Editing a nanobody against a SnoaL-like protein

The target is a SnoaL-like domain-containing protein from Pseudomonadota: MMPNPSLDLEDRLAIQDLLFRYARAADTRDVAAFAGCFRPGRVHITGPGFEVRDAQQNIDTLASMFEWTMHKVHNHEYTVRDAQAQGYCYCVATHVKREQGRRVKIDWHIRYEDELVRADGAWRFVRRHLDVGLIETLPLD

The starting nanobody, numbered sequentially along its chain: EVQLVESGGGVVQPGGSLRLSCVASRINLGPLGAAWYRQTPGNQRDWLATIFSGGVTLYADSVKGRFTVSRDNAKNTVYLQMNSLRPEDTALYYCRDFLGRYWGQGTLVTVSS

Every structure and every effect on binding described here comes from computation, not experiment.

1. Q: The binder's L99, in CDR3, rests against the target's T79. What follows from L to Y at position 99?

A: Predicted affinity is higher, and the edit is kept. Y99 still touches T79 and adds a hydrogen bond to the target's Q86, so its longer reach and hydroxyl group probably help.

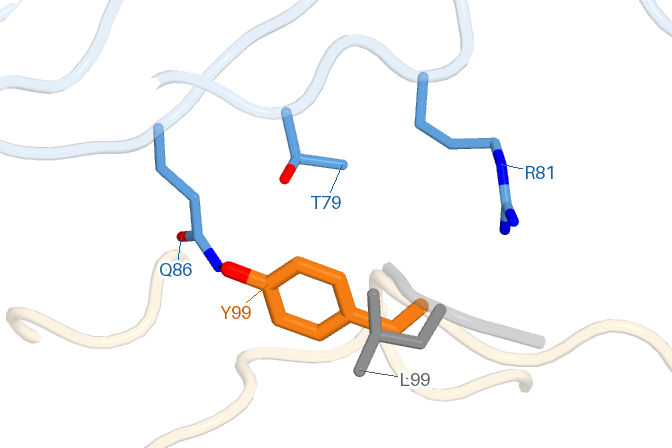
L to Y at position 99 near target T79, R81 and Q86, with the old side chain gray, the new one orange and target residues blue. Only one of the repeated predictions is pictured each time, with dashes for its possible hydrogen bonds; a bond that most other predictions lack is treated as absent in the text.

2. Q: Next door, F98 lies across the target's T79, R81, Q84, A85 and Q86, and its backbone hydrogen-bonds to R81. How does F to E at position 98 fare?

A: It is predicted to be very harmful, leaving no reliable pose. A carboxylate near R81 sounds attractive, but probably cannot replace a broad ring lying on these strands.

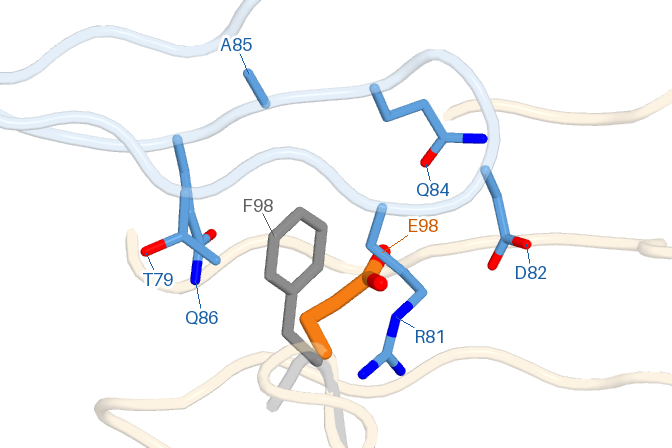
F to E at position 98, overlaid on the earlier pose, with target T79, R81, Q84 and Q86.

3. Q: V56, in CDR2, contacts the target's E115 and R127. What does V to L at position 56 do?

A: Predicted affinity is much lower, and the binder has no settled placement. Leucine adds only one carbon, so the site may require valine's compact shape, though the contacts do not establish this.

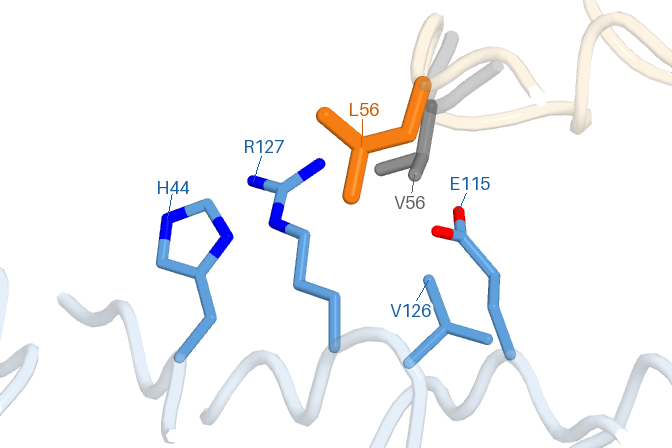
V to L at position 56, near target E115, V126 and R127.

4. Q: Consider G to A at position 54, F to A at position 98 and G to D at position 100. G54 grazes the target's E115 and R127, F98 covers the patch from T79 to Q86, and G100's backbone bonds to R81. What happens?

A: The combination is predicted to be severely harmful, with no dependable pose. Losing the ring at 98 is a plausible cause, but the three edits cannot be separated.

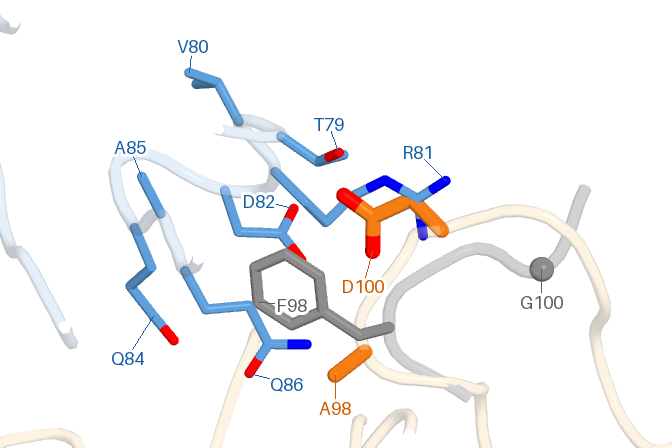
F to A at position 98 and G to D at position 100, overlaid on the earlier pose, with target T79, R81, Q84 and Q86.

5. Q: T50, in CDR2, hydrogen-bonds to the target's Q84. What comes of T to D at position 50?

A: Predicted affinity is lower. The binder adopts a different pose, in which D50 forms a salt bridge with the target's R102. That pairing apparently does not repay leaving the original arrangement.

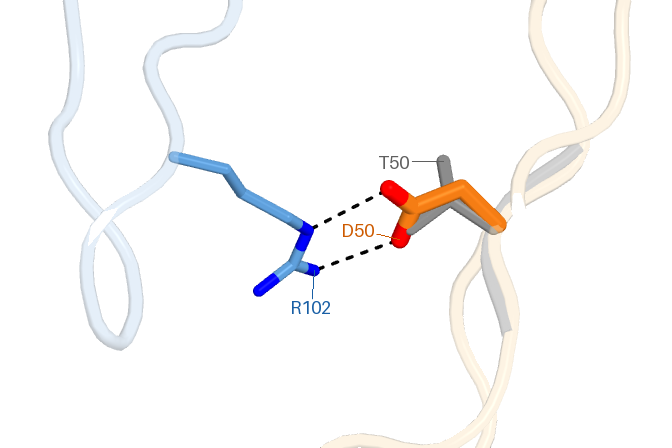
T to D at position 50 near target R102, with the old binder overlaid on the new pose.

6. Q: In CDR3, R96 sits near the target's like-charged R81, F98 covers its patch, and Y99 meets T79 and Q86. What about R to M at position 96, F to Y at position 98 and Y to H at position 99?

A: Predicted affinity is far lower, and no convincing pose emerges. Keeping rings at 98 and 99 is not enough here, though no single edit can be blamed.

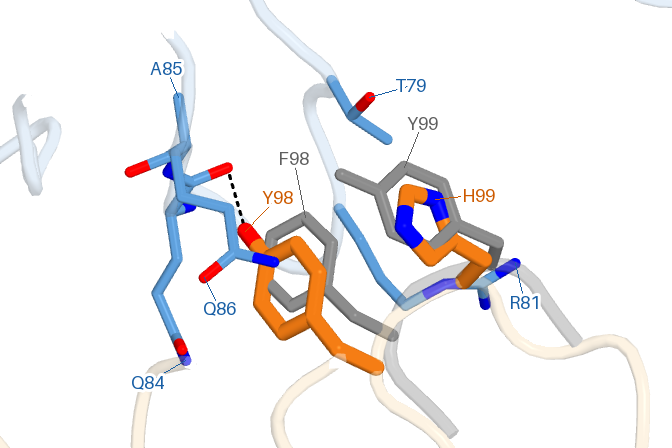
F to Y at position 98 and Y to H at position 99, with target T79, R81, Q84 and Q86.

7. Q: Take P to T at position 31, G to R at position 54 and F to W at position 98. P31, in CDR1, has no steady contact, G54 skims the target's E115 and R127, and F98 spans T79 to Q86. What is the result?

A: The set is predicted to be helpful, and all three edits join the best design so far. R54 forms a salt bridge with the target's E113, despite nearby R111. W98 covers the same patch with a larger ring, Y99 now leans on Q86, and T31 makes no steady contact. The charge pair and the larger ring may both contribute, but neither is tested alone.

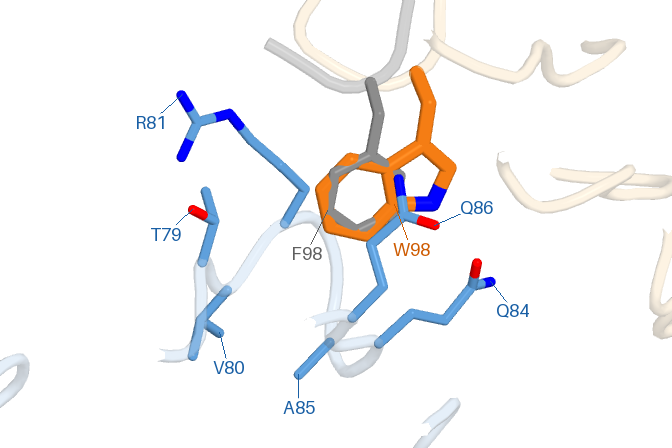
F to W at position 98, with target T79, V80, R81, Q84, A85 and Q86.

8. Q: F52, in CDR2, lies against the target's Q84, Q86 and E115. What is the effect of F to Y at position 52?

A: It is predicted to be harmless but no real gain, so F52 stays. Y52 keeps those contacts and bonds to the backbone of the target's L116. W98 gains hydrogen bonds to T79 and R81 while Y99 loses touch with Q86, so the changes may cancel.

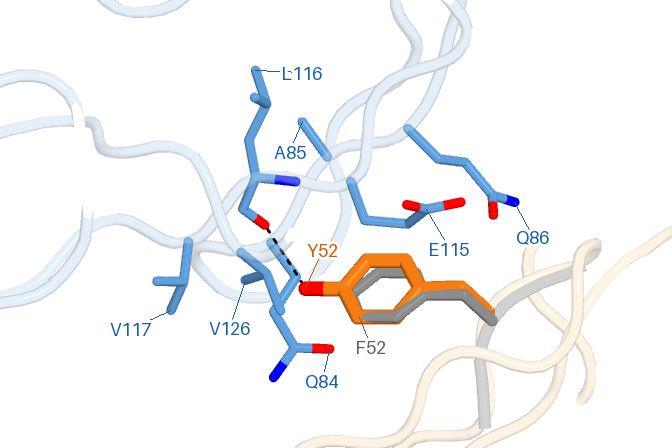
F to Y at position 52, with target Q84, Q86, E115 and L116.

9. Q: Y99 touches the target's T79 and Q86 and hydrogen-bonds to the latter. Where does Y to F at position 99 lead?

A: Predicted affinity is lower. F99 touches both residues but cannot form the bond, and the binder's S53 also loses its bonds to Q86. The hydroxyl seems useful, although the previous variant gives up its bond without net cost, so the wider rearrangement may matter too.

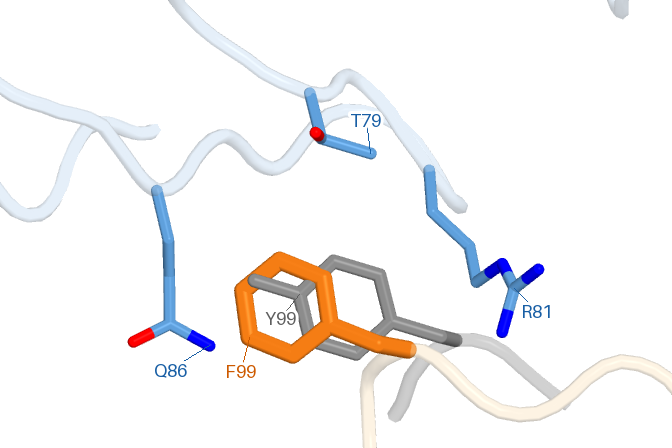
Y to F at position 99, with target T79, R81 and Q86.

10. Q: R54 pairs with the target's E113, V56 contacts E115 and R127, and W98 spans T79 to Q86. How do R to H at position 54, V to W at position 56 and W to N at position 98 fare together?

A: They are predicted to be very harmful, and no trustworthy pose remains. Losing a full charge, crowding position 56 and removing the large ring could each contribute.

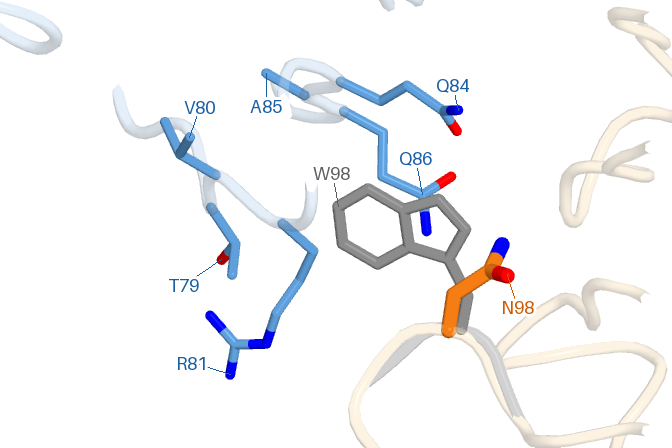
W to N at position 98, overlaid on the earlier pose, with target T79, R81, Q84 and Q86.

11. Q: In CDR2, F52 contacts the target's Q84, Q86 and E115, S53 hydrogen-bonds to Q86, and L58 touches Q84 and V117. What follows from F to R at position 52, S to F at position 53 and L to Q at position 58?

A: Predicted affinity is much lower, with the binder's placement uncertain. Two hydrophobic contacts become polar and a small polar residue becomes bulky, which may spoil the loop's fit, but their separate effects are unknown.

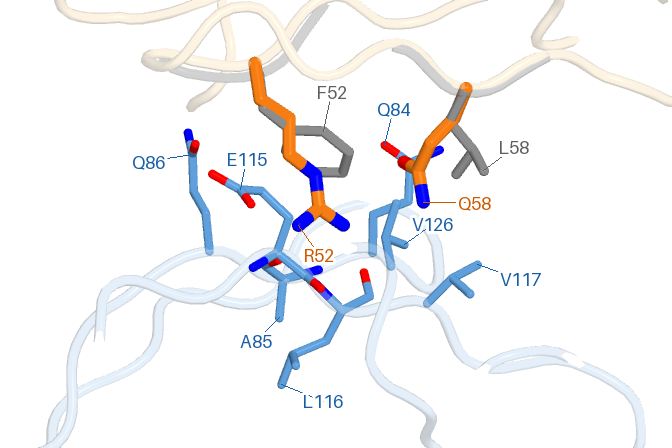
F to R at position 52 and L to Q at position 58, overlaid on the earlier pose, with target Q84, Q86, E115 and V117.

12. Q: W98 covers the target's T79, R81, Q84, A85 and Q86. What does W to H at position 98 do?

A: The edit is predicted to be strongly harmful. H98 bonds to the backbone of T79 but rests only on T79 and Q86. The smaller, more polar ring probably covers too little of the patch for one hydrogen bond to compensate.

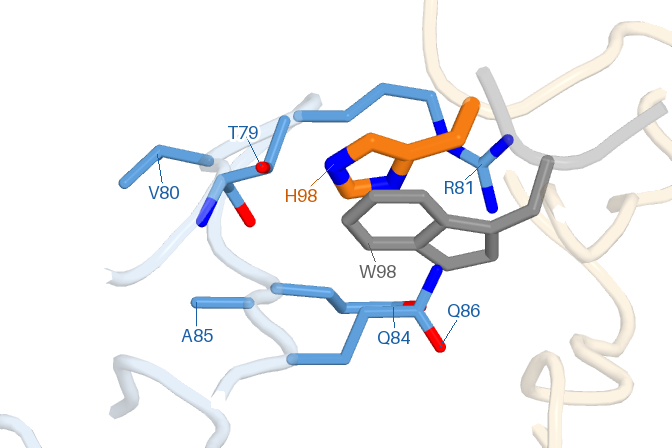
W to H at position 98, with target T79, R81, Q84, A85 and Q86.

13. Q: V56 contacts the target's E115 and R127, L58 touches Q84 and V117, and R96 can form a salt bridge with D82. What about V to K at position 56, L to F at position 58 and R to K at position 96?

A: Predicted affinity is far lower, and no pose is credible. Every replacement of V56 so far accompanies a large loss, consistent with a tight site, but the other two edits may share responsibility.

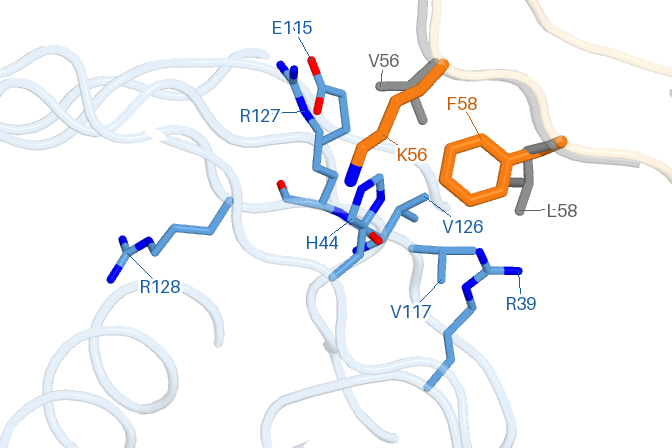
V to K at position 56 and L to F at position 58, overlaid on the earlier pose, with target E115, V117 and R127.

14. Q: S53 hydrogen-bonds to the target's Q86 through both backbone and side chain. What comes of S to K at position 53?

A: Predicted affinity is higher, and K53 enters the best design so far. It keeps the backbone bond and lies along Q86. The binder's D97 and W98 gain bonds to R81 and T79, and Y37 settles against D82, while Y99 loses contact with Q86. Better overall seating may explain the gain, as lysine forms no salt bridge.

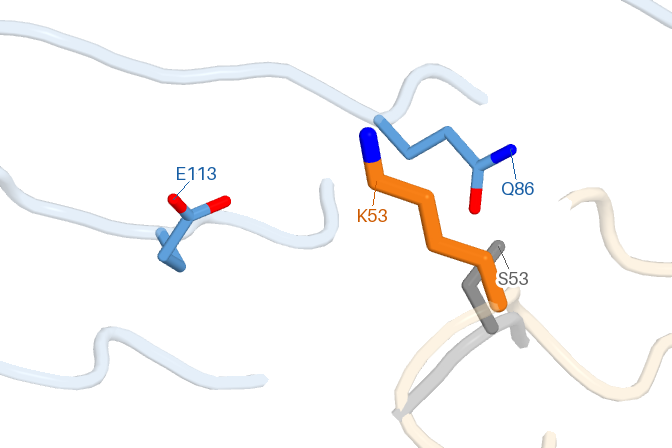
S to K at position 53, with target Q86 and E113.

15. Q: R96 carries a positive charge close to the target's R81. What is the effect of R to L at position 96?

A: It is predicted to be harmful, so R96 stays. L96 hardly reaches R81, and the contacts just gained by Y37, D97 and W98 disappear. Arginine may support the surrounding interface, perhaps by pairing at times with the target's D82, enough to outweigh any repulsion.

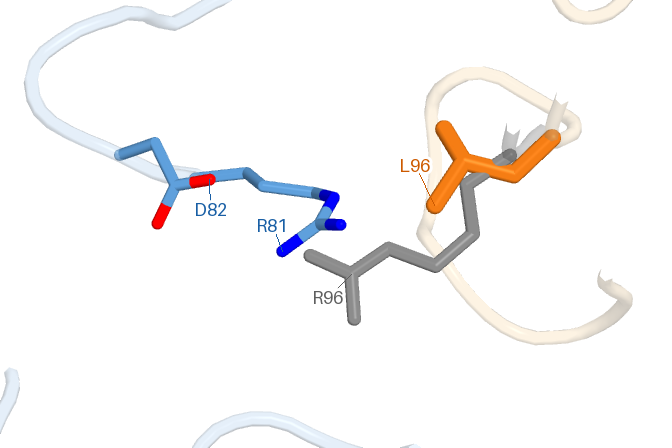
R to L at position 96, with target R81 and D82.

The best design overall is variant 14, with a confidently modelled interface and much higher predicted affinity than the start. It carries T31, K53, R54, W98 and Y99: EVQLVESGGGVVQPGGSLRLSCVASRINLGTLGAAWYRQTPGNQRDWLATIFKRGVTLYADSVKGRFTVSRDNAKNTVYLQMNSLRPEDTALYYCRDWYGRYWGQGTLVTVSS

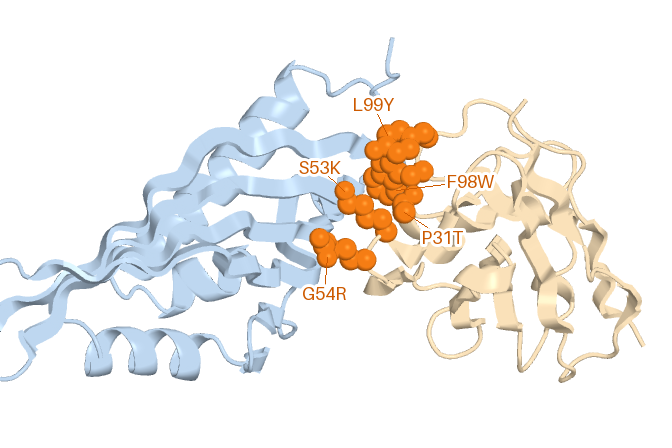
The final complex, with the target pale blue, the binder pale orange and side chains that differ from the start as orange spheres.

The predictions favor a binder that covers the target's strands from T79 to Q86 and from E113 to V117. In CDR3, that means a large hydrophobic ring at 98, tyrosine at 99, arginine at 96 and backbone hydrogen bonds to the target's R81. In CDR2, they favor T50 bonding to Q84, phenylalanine or tyrosine at 52, lysine at 53 along Q86, and compact valine at 56. The binder's R54 beside E113 and L58 against V117 also fit, though neither is tested alone.

The predictions disfavor a small polar or acidic residue at 98, aspartate at 50, a larger residue at 56, and leucine at 96. A new hydrogen bond or salt bridge does not guarantee higher predicted affinity when the surrounding fit is lost.